# Designing a minibinder against SarZ

The binder covers a largely helical surface of SarZ, an HTH-type transcriptional regulator from Bacillota. Methionine, leucine and aromatic side chains from both ends of the target's sequence form a hydrophobic patch, flanked by charged residues. The starting design, 90 residues long, meets this patch mainly with its first and third helices.

Target sequence: MTSNDLNQMRKEMCYLFYITSKEVVNIFNKHLKELDISFPNYIVLLYIENERPIFIKTLCDELYLDSGTISPIIKRLEKKELIERIRTADDERRVKVRLTDKGLELKKKFARVSEEVIQQFNMKTEDSIEYLQILRTFAEKNIYSKNDEVKS

Starting binder: SAMLRRILRFLKRLLEIIEKKMEKKRENGIEVPEELIKIYEQIKRVYDELDEFISGGNEGNKPKLIGILHKILAALMRAYDYFEYNPEDQ

In silico complex, binder last:
């Protein structure tokens, strides 16, 4: 295999990352419409629990988002009454969030949404498992190994 | 489309490269690594799926195409990782 072949492989991988990620988001948005949320709303809600409030800073760290990106999402979710802010007594700048009862009920529908989306990819279960392992390996090598604090 | 046919041609080139390496190992009495065989089989499957998709005139079926493209990405990532860690097989 020549260095030109390796370079071509990198180019095709970059193209496929871009196209498949964009189309995955588009498919999710179609299914999330009936829940009146977007894909970014969905992703943030996955990390917010009802029983254990989470700091907004922790969400930024876990999702690799800056405050400028996450703040509009949090405001929208709060306006939809899906989450609530929990103020700490010690520091007004350190805000936690948790799911409301409405948010918890909505989140219970997420398993059906993800199942419906995966079925549209026309992938066998074994193919989905293999793809997941590749994504996990990529994240471990390129994301988590560079910043282990995100795992915790 | 020209983009899908470009990808198909590259997959075929990868299959040919891997076939030659496996043949050379067998000719020299060297056991072909199981991972290389699995990579070949995976690339062959996605090549055949994409080729059939294009030949069948199904390019308007975006969900099916996206599924095929995901499988191709998975195959290329696995192959790339193998060749990065096994430069003697390049």
């Amino acid at each position: 295999m020549t260095s030109n072949d390796l370079n071509q492989m990198r180019k095709e991988m970059c193209y496929l990352f871009y196209i498949t990620s964009k189309e995955v988001v588009n498919i999710f948005n179609k299914h999330l419409k009936e829940l009146d949320i977007s894909f970014p709303n969905y992703i943030v809600l996955l990390y917010i629990e009802n029983e254990r409030p989470i700091f907004i800073k922790t969400l930024c760290d876990e999702l690799y988002l800056d405050s400028g990106t996450i703040s509009p999402i949090i405001k929208r979710l709060e306006k939809k009454e899906l989450i609530e802010r929990i103020r700490t007594a010690d520091d007004e700048r350190r805000v936690k969030v948790r799911l409301t009862d409405k948010g918890l009920e909505l989140k219970k529908k997420f398993a059906r949404v993800s199942e419906e989306v995966i079925q549209q990819f026309n992938m066998k279960t074994e193919d989905s498992i293999e793809y997941l392992q590749i994504l996990r390996t990529f994240a471990e090598k390129n994301i988590y190994s560079k910043n282990d604090e995100v795992k915790s | 489309s020209a983009m899908l046919r470009r990808i198909l041609r590259f997959l075929k080139r990868l299959l040919e490269i891997i076939e030659k390496k496996m043949e050379k190992k067998r000719e020299n009495g060297i056991e072909v690594p199981e991972e290389l065989i699995k990579i070949y089989e995976q690339i062959k499957r996605v090549y055949d799926e994409l080729d059939e998709f294009i030949s069948g005139g199904n390019e308007g079926n975006k969900p099916k195409l996206i599924g095929i493209l995901h499988k191709i990405l998975a195959a290329l990532m696995r192959a790339y990782d193998y060749f990065e860690y096994n430069p003697e097989d390049q």

Every structure and binding effect described here is predicted by computation, not measured. Each mutant is built on and compared with the reference, the best design so far. Edited residues always belong to the binder.

1. Lys64→Ala shortens a helix 3 lysine that only grazes target Gln120 and Asn122. The mutant's predicted interaction keeps the strength of the reference. Alanine brushes the same residues and target Phe121, so the long, charged side chain probably contributes little. The edit is not kept.

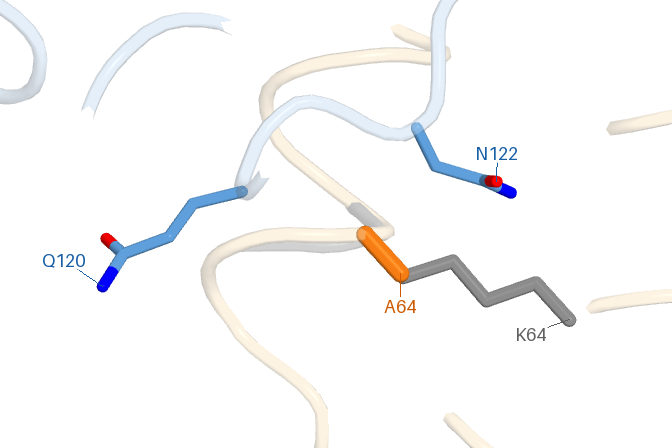
Lys64→Ala beside target Gln120 and Asn122, with the old side chain gray, the new one orange and target residues blue. Each close-up shows one of several predicted models, with close polar atoms joined by dashes; the discussion ignores those that don't recur across predictions.

2. Leu73→Phe/Tyr80→Gln alters helix 3, where Leu73 rests against target Met13, Leu16 and Phe17, while Tyr80 contacts target Met9, Arg10 and Met13 and hydrogen-bonds to that arginine. This mutant versus the reference: far weaker in the prediction, and discarded. It cannot be placed reliably on the target. Phenylalanine may crowd a site that fits leucine, glutamine may sacrifice useful ring packing, or both.

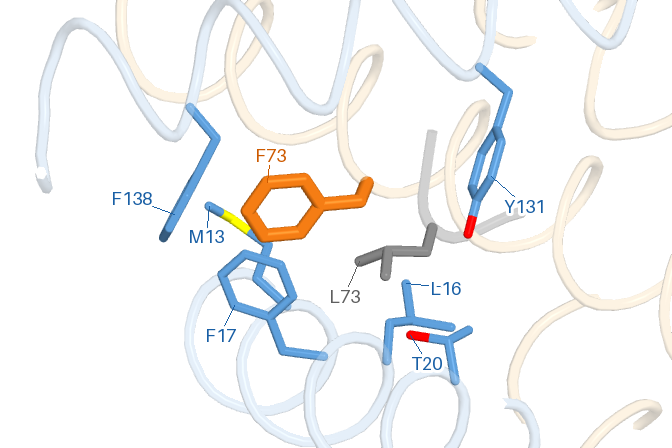
Leu73→Phe among target Met13, Leu16, Phe17 and Thr20.

3. Pro63→Thr/Leu73→Ala replaces a helix 3 proline lying against target Gln120, along with the same leucine in the hydrophobic patch. The mutant shows poorer predicted binding and is dropped. Its position on the target is again uncertain. Alanine may leave a cavity where phenylalanine was too bulky, although neither Leu73 edit is tested alone.

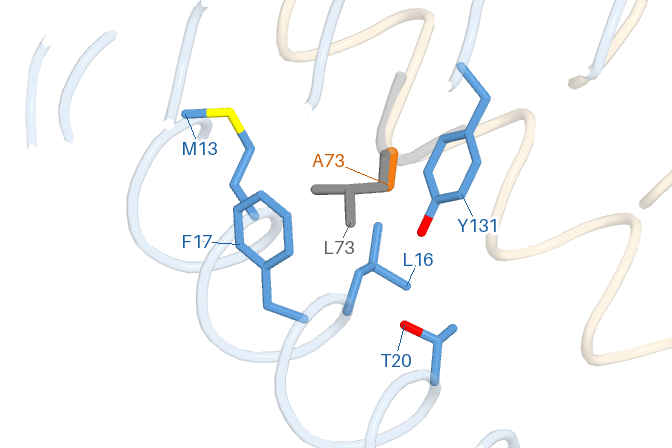
Leu73→Ala among target Met13, Leu16 and Phe17.

4. Pro63→Ser/Phe83→Leu edits opposite ends of helix 3, which touch target Gln120 and Met1 respectively. The short version: likely no change in predicted binding. Serine stays against Gln120 and hydrogen-bonds to its backbone, while leucine still reaches Met1. Proline thus seems dispensable, which casts suspicion on Leu73→Ala in the previous mutant. The starting design remains the reference.

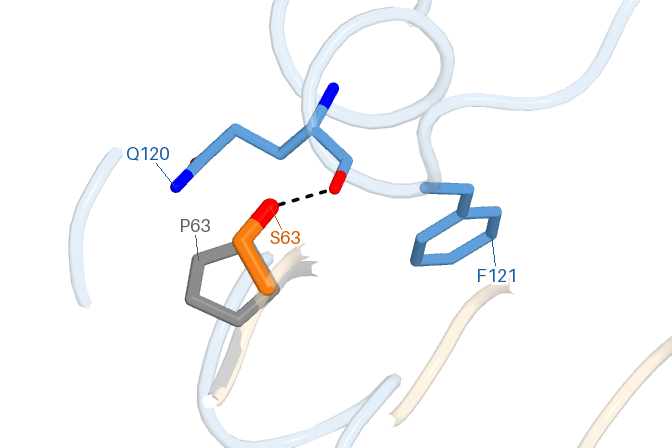
Pro63→Ser next to target Gln120 and Phe121.

5. Arg6→Lys/Leu14→Asn alters helix 1, where Arg6 forms a salt bridge with target Glu12 and Leu14 leans on target Met9. The modelled interaction loses a great deal of strength against the reference, and neither edit is kept. No dependable bound structure emerges. Lysine preserves the charge, so the likelier cause is asparagine, which is polar and a poor helix former, but the two effects are not separated.

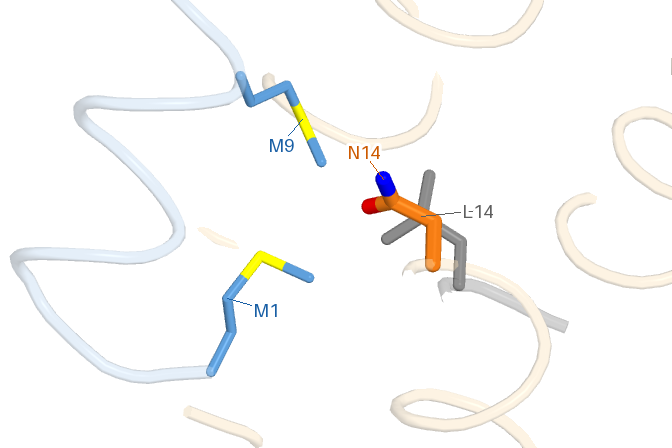
Leu14→Asn near target Met1 and Met9.

6. Glu41→Lys/His70→Ile changes a helix 2 glutamate with no lasting target contact and a helix 3 histidine surrounded by target Thr20, Phe121, Met123 and Tyr131. This pair versus the reference: stronger predicted binding, making it the new reference. Ile70 retains Thr20 and Phe121, Lys41 finds no regular partner, and binder Met77 loses touch with target Ile134. A nonpolar side chain may suit these mostly hydrophobic neighbours better than histidine, even with less contact, though the charge reversal at 41 could also contribute.

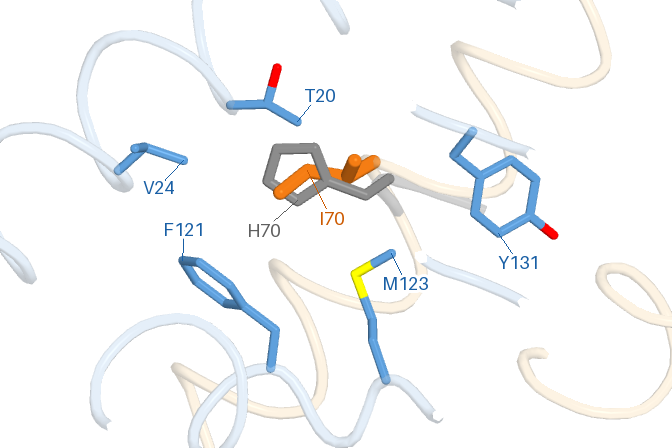
His70→Ile with target Thr20, Phe121, Met123 and Tyr131.

7. Leu14→Phe/Met77→Val enlarges the leucine on target Met9 and shortens a helix 3 methionine now lying against target Phe17, Leu135 and Phe138. The mutant shows essentially unchanged computed binding and is set aside. Phe14 adds target Met1, Val77 trades target Leu135 for Ile134, and binder Arg45 loses its salt bridge to target Glu130. Both positions appear to accept other hydrophobic shapes, unless opposing effects cancel.

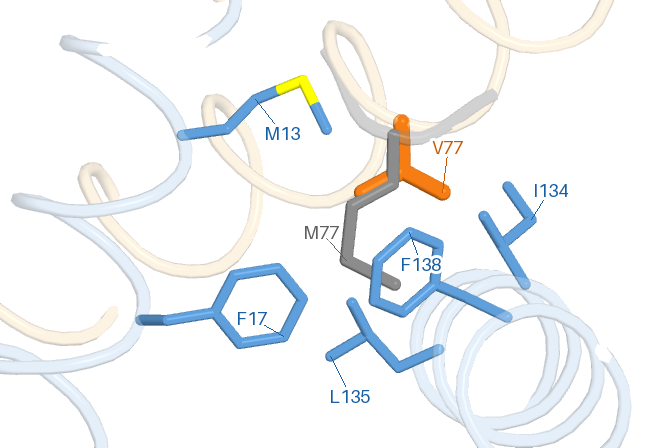
Met77→Val facing target Phe17, Ile134, Leu135 and Phe138.

8. Met77→Trp/Gln90→Trp replaces that methionine and the binder's last residue, which touches target Leu6 and shares a backbone hydrogen bond with target Met1. In short: no change in binding is expected, and the reference stands. Trp77 meets target Met13, Ile134 and Phe138, Trp90 adds packing against Met1, and binder Glu84 gains a salt bridge to target Lys141. The added bulk brings no evident benefit, perhaps because position 77 gives up target Phe17 and Leu135.

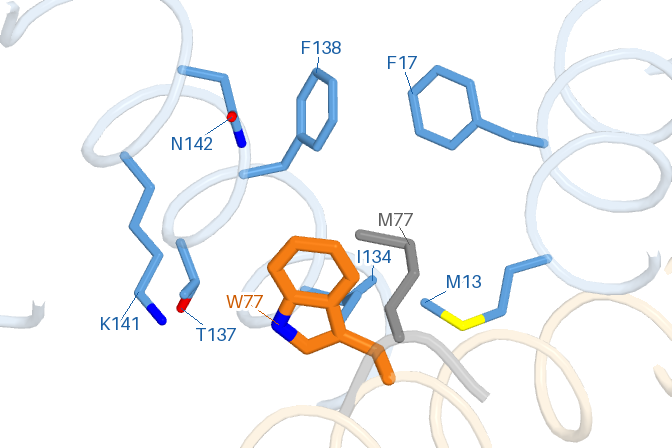
Met77→Trp with target Met13, Phe17, Ile134 and Phe138.

9. Gln42→Asn trims a helix 2 side chain resting on target Tyr131. The predicted interaction holds the strength of the reference, so glutamine stays. Asparagine only skims target Glu130. Elsewhere, contacts shift both ways: binder Ile70 gains target Met123, for instance, while binder Arg45 loses its salt bridge. Glutamine's contact may be worth little, or these shifts may compensate for it.

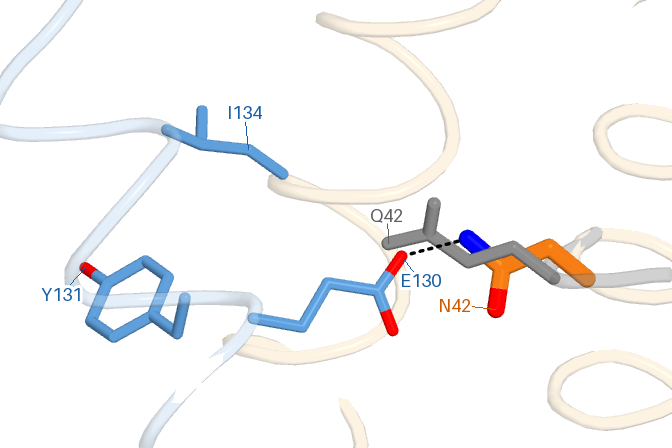
Gln42→Asn beside target Glu130, Tyr131 and Ile134.

10. Arg13→Gln/Lys71→Phe removes a helix 1 arginine paired with target Asp5 and a helix 3 lysine lying along target Met123 and Tyr131. The mutant versus the reference: equivalent in the prediction, and not adopted. Gln13 loses the salt bridge and just reaches target Gln8, while Phe71 keeps the lysine's partners and adds target Asp127. Neither positive charge appears essential.

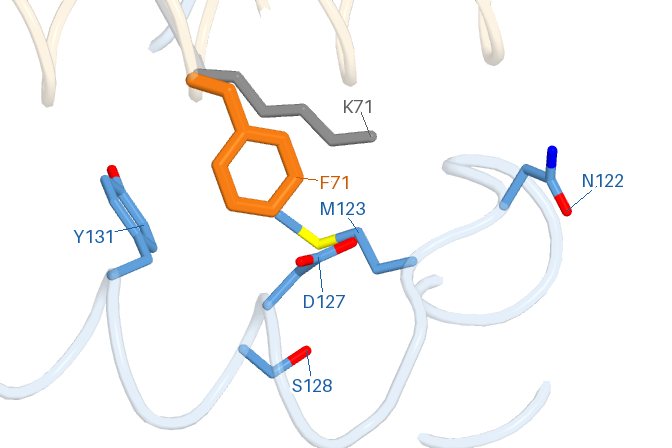
Lys71→Phe near target Met123, Asp127 and Tyr131.

11. Met77→Ile/Tyr80→His changes the methionine on target Phe17, Leu135 and Phe138, and the tyrosine on target Met9, Arg10 and Met13. The mutant shows better predicted binding and becomes the reference. Ile77 sits against target Phe17, Ile134 and Phe138, while His80 retains both methionines and the hydrogen bond to Arg10. Binder Val46, Pro63 and Ala74 gain target Tyr131, Ile27 and Leu135 respectively, suggesting that the whole binder settles more snugly. Valine at 77 reached the same partners without a gain, so those local contacts alone do not explain the result.

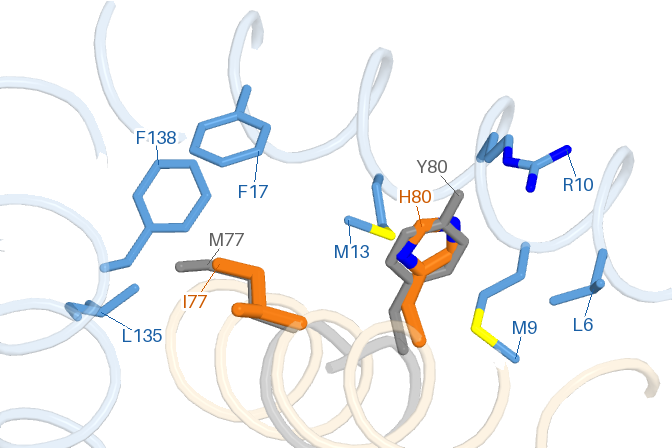
Met77→Ile/Tyr80→His with target Met9, Arg10, Met13, Phe17 and Phe138.

12. Gln42→Leu replaces the glutamine that now both touches target Tyr131 and hydrogen-bonds to it through the binder's backbone. The short version: likely better binding, by prediction, and the edit is carried forward. Leucine preserves those interactions and extends to target Glu130 and Ile134. It probably buries this partly hydrophobic surface more favorably than the polar amide of glutamine or the shorter asparagine can.

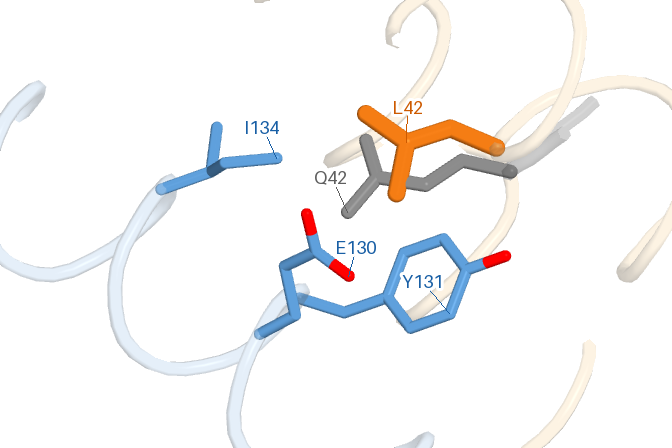
Gln42→Leu beside target Glu130, Tyr131 and Ile134.

13. Ala2→Pro/Lys64→Arg alters an alanine at the start of helix 1, with no persistent target partner, and the lysine that grazes target Gln120. The computed interaction matches the reference in strength, and neither edit is kept. Pro2 remains unengaged and Arg64 only brushes target Gln120, Phe121 and Asn122. Like the earlier alanine at 64, this suggests a peripheral position.

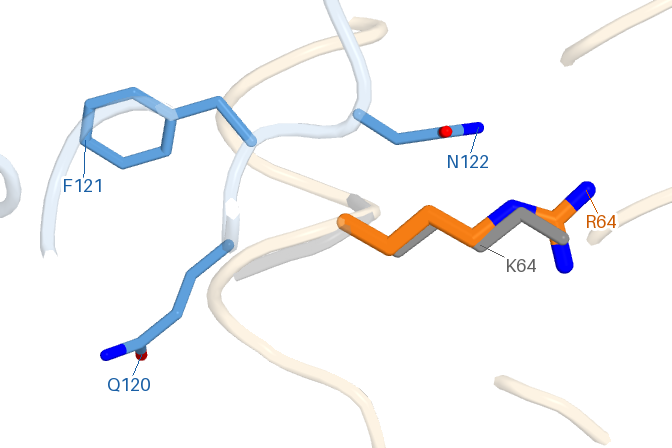
Lys64→Arg near target Gln120, Phe121 and Asn122.

14. Arg13→His/Lys71→Leu replaces the arginine bridging to target Asp5 and the lysine now against target Met123, Ser128 and Tyr131. This pair versus the reference: equivalent predicted binding, so the reference stays. His13 hydrogen-bonds to Asp5, Leu71 retains Met123 and Tyr131, and binder Arg45 loses its salt bridge. Lysine's hydrocarbon stem may be what counts at 71, since both leucine and phenylalanine can stand in for it.

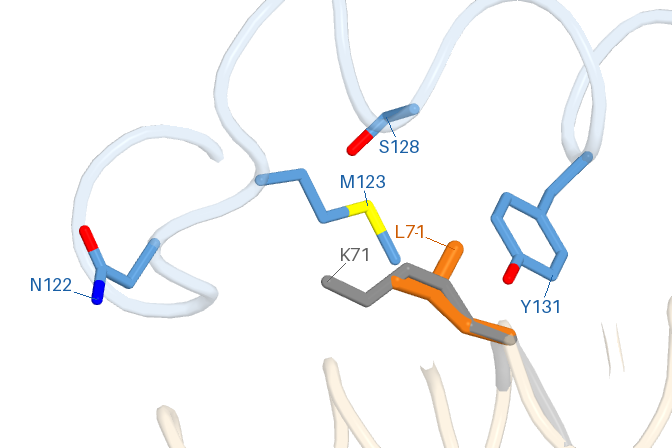
Lys71→Leu with target Met123, Ser128 and Tyr131.

15. His80→Tyr restores the original residue where histidine touches target Leu6, Met9, Arg10 and Met13 and hydrogen-bonds to Arg10. The mutant shows unchanged modelled binding, and histidine is retained. Tyrosine makes the same contacts, although binder Glu84 loses a salt bridge to target Arg10. Either ring seems to serve, which points to Ile77 as the likelier source of the gain in mutant 11, with the caveat that Leu42 is now present.

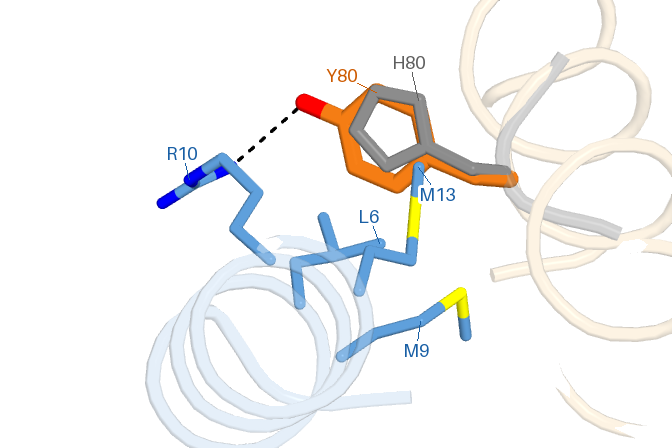
His80→Tyr among target Leu6, Met9, Arg10 and Met13.

The best design overall is mutant 12, carrying Glu41→Lys/Gln42→Leu/His70→Ile/Met77→Ile/Tyr80→His. It is predicted to bind far better than the starting design, and its interface is modelled with confidence.

Final binder: SAMLRRILRFLKRLLEIIEKKMEKKRENGIEVPEELIKIYKLIKRVYDELDEFISGGNEGNKPKLIGILIKILAALIRAHDYFEYNPEDQ

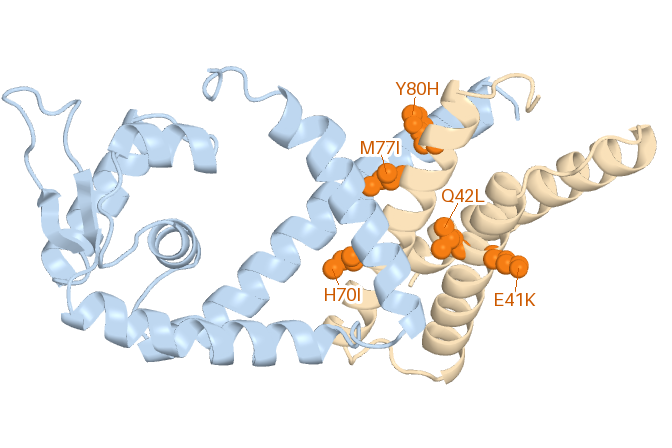
The final complex, with the target pale blue, the binder pale orange and side chains that differ from the start as orange spheres.

Against SarZ, the predictions favor a hydrophobic face on helix 3 built from medium-sized aliphatic side chains: Ile70 on target Thr20, Leu73 on target Met13, Leu16 and Phe17, and Ile77 on target Phe17, Ile134 and Phe138. On the flanking helices, they favor a hydrophobic residue at binder position 14, against target Met9, and leucine at 42, against target Tyr131 and Ile134. That leucine is the only gain traced to an edit made alone. Binder position 80 suits a ring that can hydrogen-bond to target Arg10.

Binder positions 13, 63, 64 and 71 appear more permissive, and an extra salt bridge or hydrogen bond does not by itself promise stronger predicted binding. The changes to avoid, each inferred from paired edits, are a much larger or smaller side chain at 73, a small polar one at 14, and loss of the ring at 80.